The target is an HTH La-type RNA-binding domain-containing protein from Emiliania huxleyi.

Target sequence: MAEAASDSSLAPPAELVSQLGFYFSDSNLRRDRFLIRLTGADGTGAVPIETLATFNRVAAHTQDVGVIVAALRQAPGLVVSDDEQSVRRVSPLP

Starting nanobody (VHH), numbered sequentially along the chain: EVQLVESGGGLVQAGGSLRLSCVASGISVEKSPLAWYRQPPGNERDWVATILLSLILYADSVKGRFTVSRDNAKNTLYLQMNSLEPEDTATYYCWDRNNDIWGQGTLVTVSS

Structure prediction before any mutation:
Amino acid sequence: MAEAASDSSLAPPAELVSQLGFYFSDSNLRRDRFLIRLTGADGTGAVPIETLATFNRVAAHTQDVGVIVAALRQAPGLVVSDDEQSVRRVSPLP
Amino acid sequence: EVQLVESGGGLVQAGGSLRLSCVASGISVEKSPLAWYRQPPGNERDWVATILLSLILYADSVKGRFTVSRDNAKNTLYLQMNSLEPEDTATYYCWDRNNDIWGQGTLVTVSS
Repeated sequence: MAEAASDSSLAPPAELVSQLGFYFSDSNLRRDRFLIRLTGADGTGAVPIETLATFNRVAAHTQDVGVIVAALRQAPGLVVSDDEQSVRRVSPLP
Repeated sequence: EVQLVESGGGLVQAGGSLRLSCVASGISVEKSPLAWYRQPPGNERDWVATILLSLILYADSVKGRFTVSRDNAKNTLYLQMNSLEPEDTATYYCWDRNNDIWGQGTLVTVSS
């Protein structure tokens, strides 16, 4: 069942959830020359959600920050801040 | 086609200043995740600075001496380098994260 590229009205696209999870993953984050500067070397620094919206593979799904927030909340191992402005890993990189 | 072209490098004495330019085409410097890197002779590329929207981060080794700015009308990213030291000698590159494109680089040589 495909939740096609709709806005934030129901559920975020599964592919967006996967892409956001991948960015912060153990296998990718250390290799991402840009994102690692924001999170710090141990991977736990908070990243402004608006910065993720500028990444091409995120923008291809949506430009709606609310949809991005919803997708981040579904990605395992990530915590969105109370004010919904930033996201971080729960655990340091191994 | 995305292209980045650095310029402004040259020979400068320690304590001097230079401003590097990175002219972009095919992307917007205003809205793109961009960075400056440098490659000292015989070494790997080192991160210098990151700029995206209002976010600007600097490597500890350049903080307080280097400043990144933009001219959106010219679609150009700048690196103002002050209080230059011989350790700053390197080829300087701008980098576009979204396309993984580097410029050709501009050589900065700082003599003692």

All structures and binding outcomes here are computed predictions, not measurements.

## Round 1: K31R+L53K

After K31R+L53K, the predicted affinity is higher than that of the starting design, and the variant becomes the incumbent. Binder position 31, in CDR1, only grazes target T54 with either side chain. In CDR2, L53 rests against target E50 and T54, whereas K53 keeps only E50. Nearby, binder S54 gains a hydrogen bond to E50, and binder L52 leaves target T51 and T54 to take over target L38 from binder L55. A positive charge beside acidic E50 plausibly helps, but neither edit is tested alone.

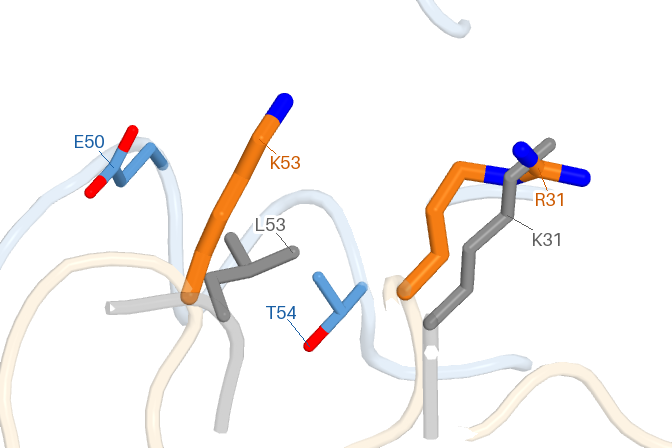
K31R+L53K beside target E50 and T54, with old side chains in gray, new ones in orange and target residues in blue. These views use one predicted model apiece and draw its polar contacts as dashes; the text goes by what most predictions agree on, which may be fewer bonds.

## Round 2: W95E+N98E

Modelling indicates that W95E+N98E greatly weakens the interface. In the incumbent's CDR3, W95 lies against target R33 and F34. Binder N98 contacts target F55 and N56, and hydrogen bonds to N56 and to the target backbone at T54 and N56. The variant cannot be placed reliably. Losing either the aromatic ring or the amide's hydrogen bond donor could be responsible.

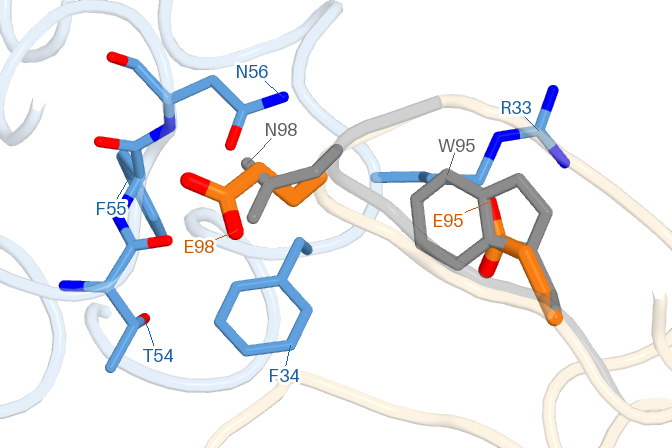
W95E+N98E laid onto the incumbent's pose, with target R33, F34, T54, F55 and N56.

## Round 3: R31Y+L57F

In the R31Y+L57F variant, predicted recognition of the target is far poorer. Binder R31 only brushes target T54, while L57 in CDR2 sits against target L38. No dependable binding arrangement emerges with the two aromatic replacements. Crowding near L38 is one possibility, though the tyrosine may also contribute.

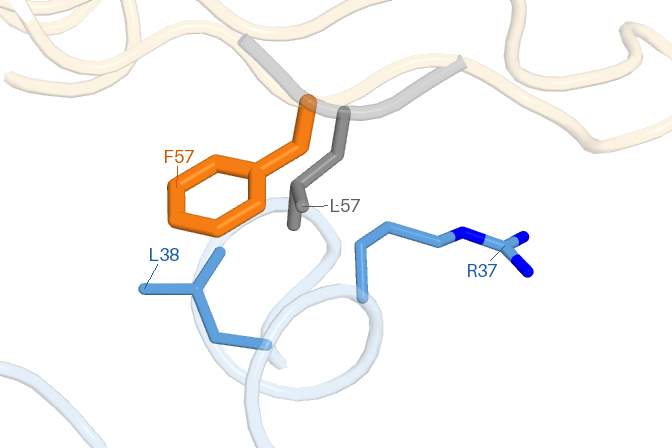
L57F beside target R37 and L38.

## Round 4: L52F+S54T

With L52F+S54T, the binder is expected to hold the target much less firmly. In the incumbent's CDR2, L52 touches target F34 and L38, and S54 hydrogen bonds to target E50. The variant's placement is uncertain. Both edits add bulk, which may overfill the hydrophobic contact or misalign the hydrogen bond.

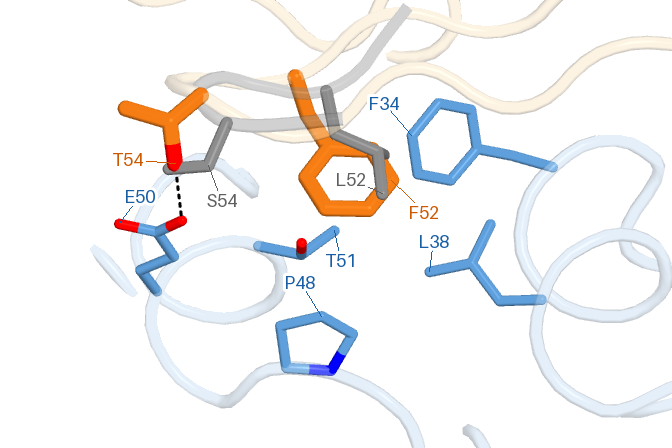
L52F+S54T near target F34, L38, P48, E50 and T51.

## Round 5: S28T

Swapping in S28T gives a design predicted to bind about as well as the incumbent, and the edit is not kept. Neither serine nor threonine at this CDR1 position makes a lasting contact with the target, which probably explains why an extra methyl group matters little.

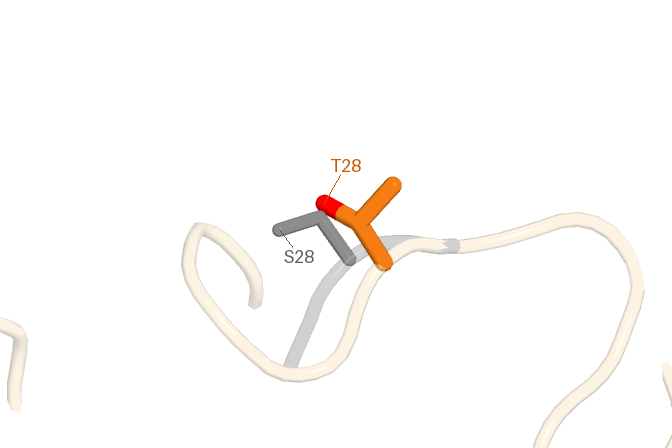
S28T, with no target residue close enough to be drawn.

## Round 6: N98F

After N98F, the computed affinity is far lower. Binder N98 hydrogen bonds to target T54 and N56, and the variant has no well-defined bound position. Phenylalanine offers a larger surface to target F55 but cannot form those bonds. This single edit suggests that the site needs a compact polar group more than added hydrophobic area.

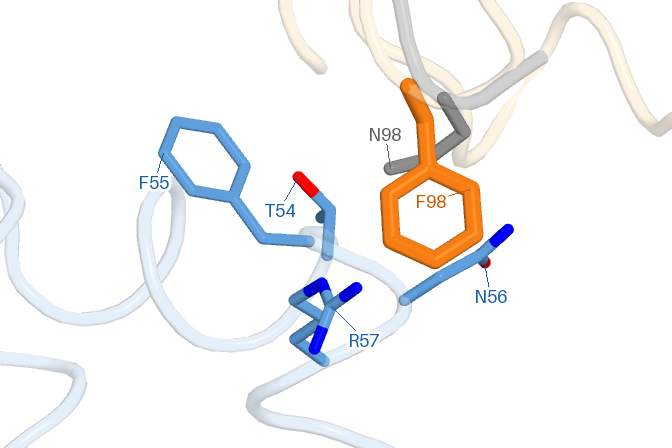
N98F laid onto the incumbent's pose, with target T54, F55, N56 and R57.

## Round 7: K53Y+R97E

K53Y+R97E is modelled to weaken the interface severely. In the incumbent, K53 lies against target E50, while R97 in CDR3 forms a salt bridge with target D32 and rests on target F34 and F55. The variant yields no trustworthy complex. Both edits remove positive charge near acidic target residues, and E97 may also repel D32.

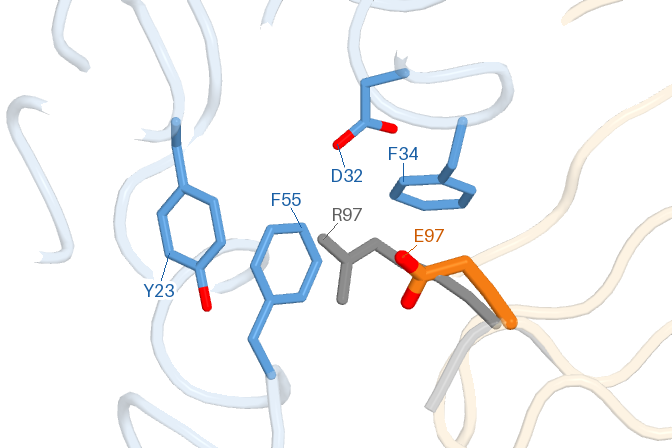
R97E near target Y23, D32, F34 and F55.

## Round 8: P33N+N98S

In the P33N+N98S variant, modelled recognition is much poorer. Binder P33, in CDR1, sets its nonpolar ring against target F34 and F55. Asparagine probably suits that aromatic surface less well, and serine may be too short to reproduce the hydrogen bonds of binder N98. With two edits and no reliable placement, the cause remains open.

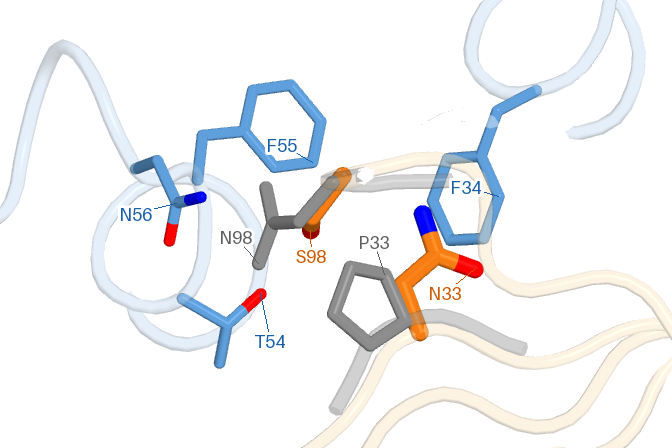
P33N+N98S laid onto the incumbent's pose, with target F34, T54, F55 and N56.

## Round 9: R31G+P33T

With R31G+P33T, the binder's predicted hold on the target is far weaker. The edits replace a marginal contact with target T54 and the proline that meets target F34 and F55, and the new contacts cannot be assigned. Adding glycine and removing proline could each loosen CDR1, while threonine also brings a hydroxyl toward a nonpolar patch.

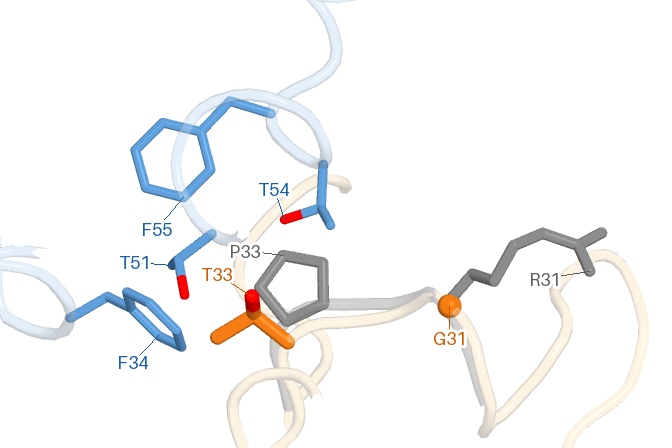
R31G+P33T laid onto the incumbent's pose, with target F34, T51, T54 and F55.

## Round 10: W95M

Introducing W95M produces a much weaker predicted binder. The broad ring of binder W95 covers target R33 and F34, and with methionine the binder finds no settled position. Hydrophobic character alone appears insufficient, perhaps because a flat aromatic face suits both the arginine and the phenylalanine.

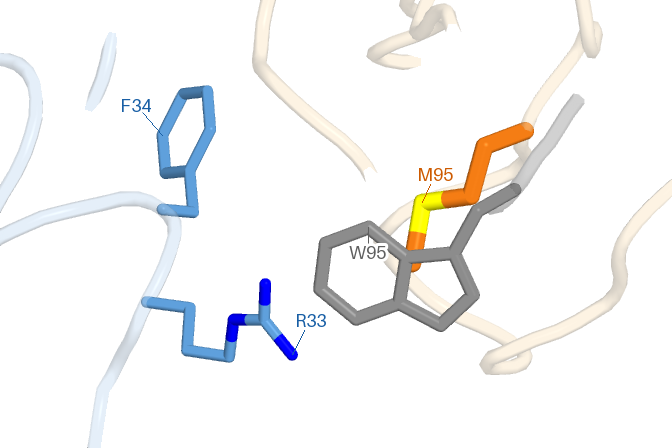
W95M beside target R33 and F34.

## Round 11: K53R+R97H

After K53R+R97H, the predicted affinity falls sharply. Binder R53 only skims target E50, where lysine makes fuller contact. Binder H97 still meets target F34 and F55, but the salt bridge to target D32 is gone. Poorer engagement of either acidic residue could account for the loss.

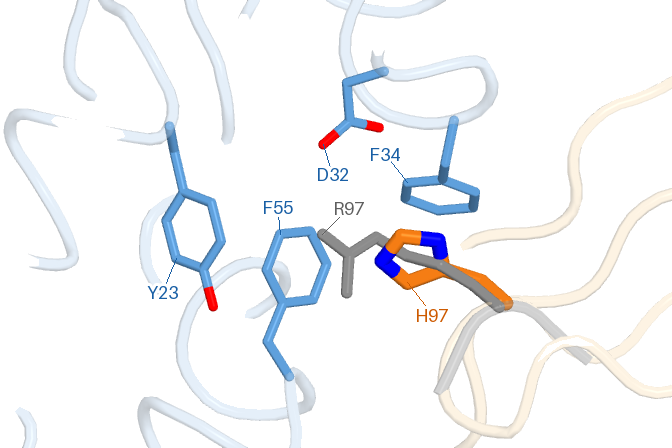
R97H near target Y23, D32, F34 and F55.

## Round 12: W95D

Modelling indicates that W95D weakens the interface greatly. Aspartate could in principle pair with target R33, but it gives up the ring that spans target R33 and F34, and no credible complex results. Together with the glutamate and methionine variants, this points to a need for tryptophan's size and shape.

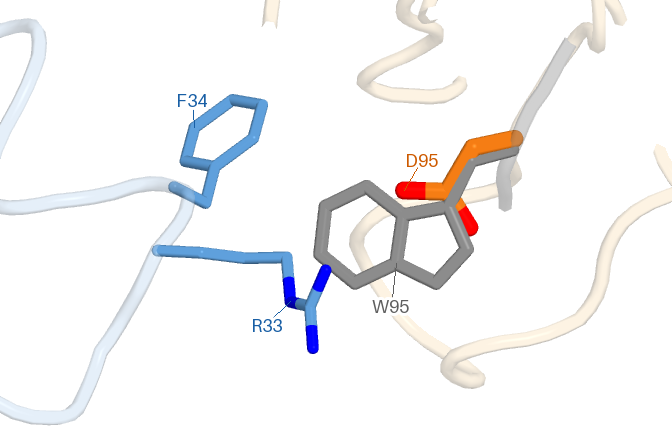
W95D laid onto the incumbent's pose, with target R33 and F34.

## Round 13: L57I+R97Y

In the L57I+R97Y variant, predicted recognition is better, and both edits join the incumbent. Binder I57 makes only glancing contact with target L38, less than leucine does. Binder Y97 exchanges the salt bridge to target D32 for a hydrogen bond and close packing, while keeping target F34 and F55. Tyrosine plausibly suits this mixed site, offering a ring to the phenylalanines and a hydroxyl to the acid, although its effect is not separated from that of L57I.

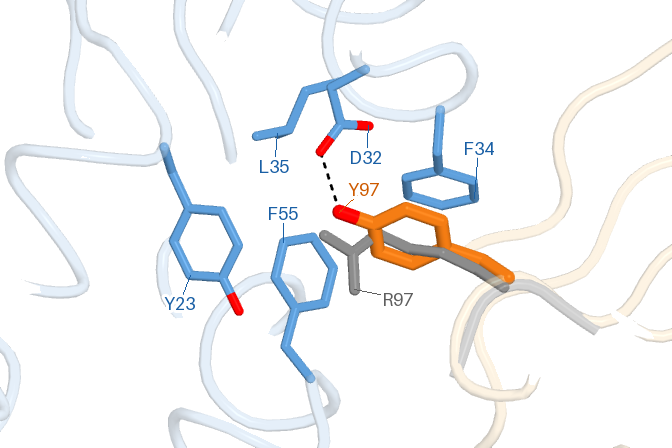
R97Y near target Y23, D32, F34, L35 and F55.

## Round 14: Y97L+D100E

With Y97L+D100E, the binder is predicted to grip the target far less firmly. Leucine lacks both the aromatic ring of binder Y97 and the hydroxyl that bonds to target D32. Binder D100, also in CDR3, scarcely reaches target R33 in the incumbent, and glutamate preserves its charge. Y97L is thus the likelier cause, but the variant's contacts are unresolved.

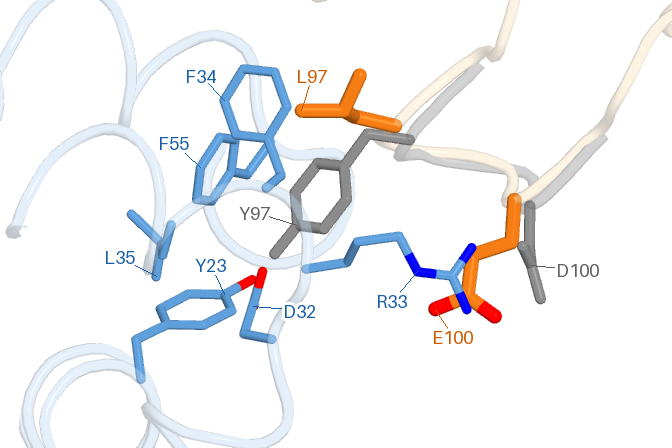
Y97L+D100E laid onto the incumbent's pose, with target D32, R33, F34 and F55.

## Round 15: T50L

Swapping in T50L leaves predicted binding about level with the incumbent, which keeps its threonine. Binder T50, in CDR2, touches target F34. Leucine additionally reaches target R37 and L38, and binder K53 gains contact with target T54. There seems to be room for a larger side chain, but the contacts do not explain why it brings no benefit.

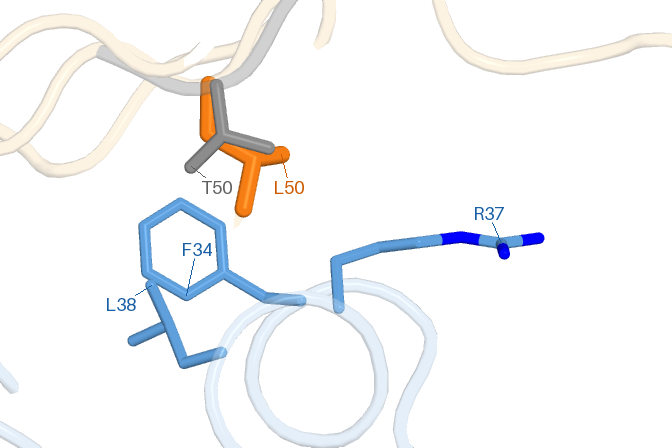
T50L beside target F34, R37 and L38.

## Round 16: T50M+Y97N

After T50M+Y97N, the computed affinity is much lower. Binder M50 reaches target F34, R37 and L38, and binder L52 and K53 pick up target T51 and T54, respectively. Binder N97 retains target F34 but loses D32 and F55. Since leucine at binder position 50 makes similar contacts without penalty, the loss of tyrosine is the more probable explanation.

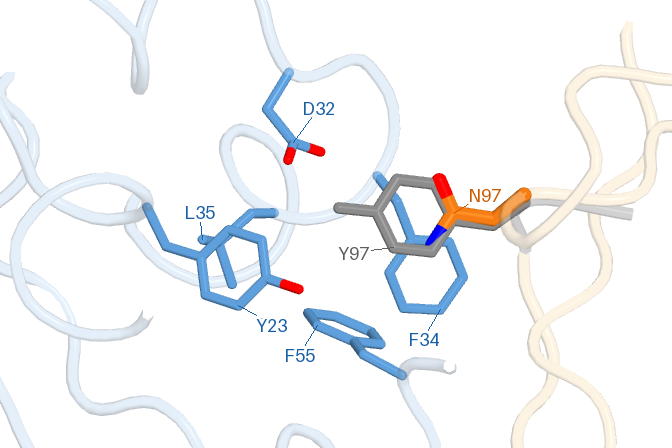
Y97N near target Y23, D32, F34, L35 and F55.

## Round 17: T50Y+Y97V

T50Y+Y97V is modelled to weaken the interface drastically. Both original binder residues touch target F34, and the variant cannot be positioned with confidence. Valine is short and has no side-chain donor for target D32, while tyrosine at binder position 50 may exceed the available space.

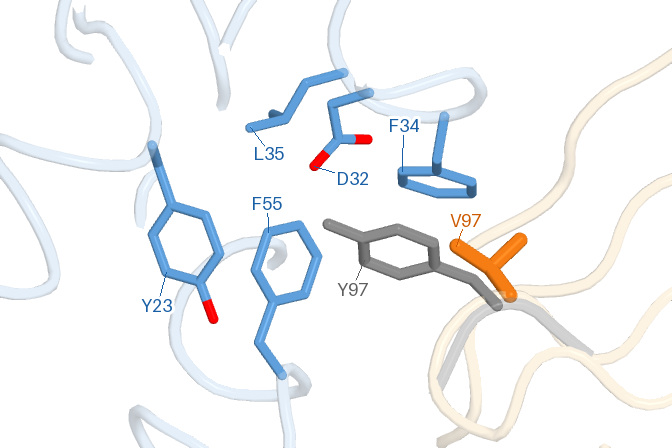
Y97V laid onto the incumbent's pose, with target D32, F34 and F55.

## Round 18: L52V

In the L52V variant, predicted recognition is better, and the edit is carried forward. Binder V52 keeps target F34 and trades target L38 for T51 and T54. Binder K53 gains target T54, and binder L55 gains target L38 and P48, although the binder's framework Y37 loses target R33. The smaller side chain may let CDR2 settle more closely against the target, a reading consistent with the poor result for the bulkier L52F+S54T.

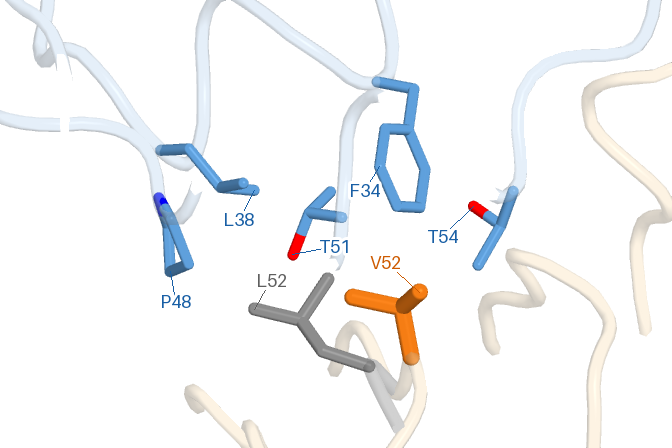
L52V near target F34, L38, P48, T51 and T54.

## Round 19: Y97L

With Y97L, the binder is expected to hold the target much less firmly. Binder Y97 hydrogen bonds to target D32 and lies against target F34 and F55, whereas the leucine variant has no dependable placement. Y97L is therefore damaging even without D100E, suggesting that an aliphatic side chain cannot serve this part-acidic, part-aromatic site.

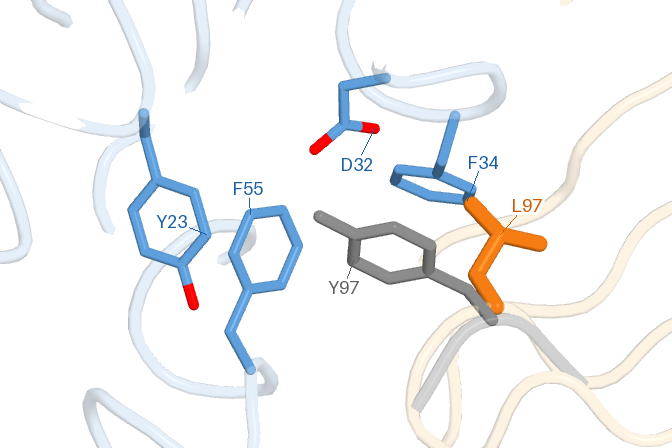
Y97L laid onto the incumbent's pose, with target Y23, D32, F34 and F55.

## Final design

The best design is the round 18 variant, carrying K31R+L52V+L53K+L57I+R97Y. It is predicted to bind far better than the starting nanobody, and its interface is modelled with confidence.

Final sequence: EVQLVESGGGLVQAGGSLRLSCVASGISVERSPLAWYRQPPGNERDWVATIVKSLIIYADSVKGRFTVSRDNAKNTLYLQMNSLEPEDTATYYCWDYNNDIWGQGTLVTVSS

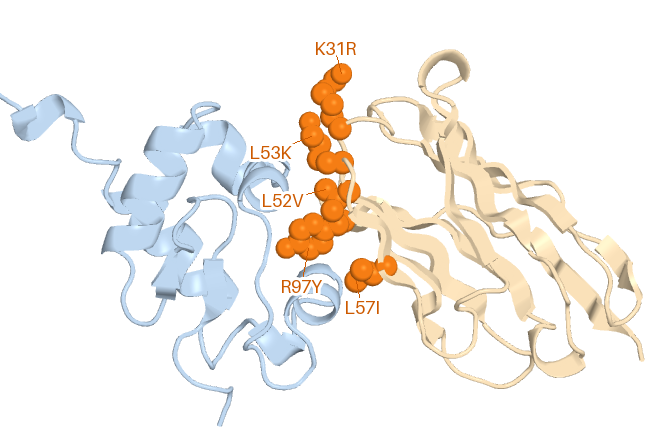
The whole final complex, with the target in pale blue, the binder in pale orange and side chains that differ from the start as orange spheres.

## What the predictions favor

The predictions favor a binder that covers target F34 and F55 while satisfying the polar groups around them. In CDR3, this means tryptophan at 95 against target R33 and F34, tyrosine at 97 linking target D32 to both phenylalanines, and asparagine at 98 bonding to target T54 and N56. Single edits support all three choices. Binder P33 also meets both phenylalanines, although the case for keeping it rests on paired edits. Binder D100 forms a salt bridge with target R33 in the final model.

In CDR2, the predictions favor compact, hydrophobic valine at 52. Lysine at 53 near target E50 and isoleucine at 57, which contacts target R37 and L38 in the final model, each belong to a favorable pair, as does the peripheral CDR1 residue R31. Modest enlargement at binder positions 28 and 50 brings no clear predicted gain.

The edits to avoid, on these predictions, are those that remove the ring at binder position 95, the amide at 98, or the ability of 97 to bond to target D32 while covering the aromatic patch. Less certainly, the predictions also disfavor replacing binder P33 or placing phenylalanine at binder positions 52 or 57.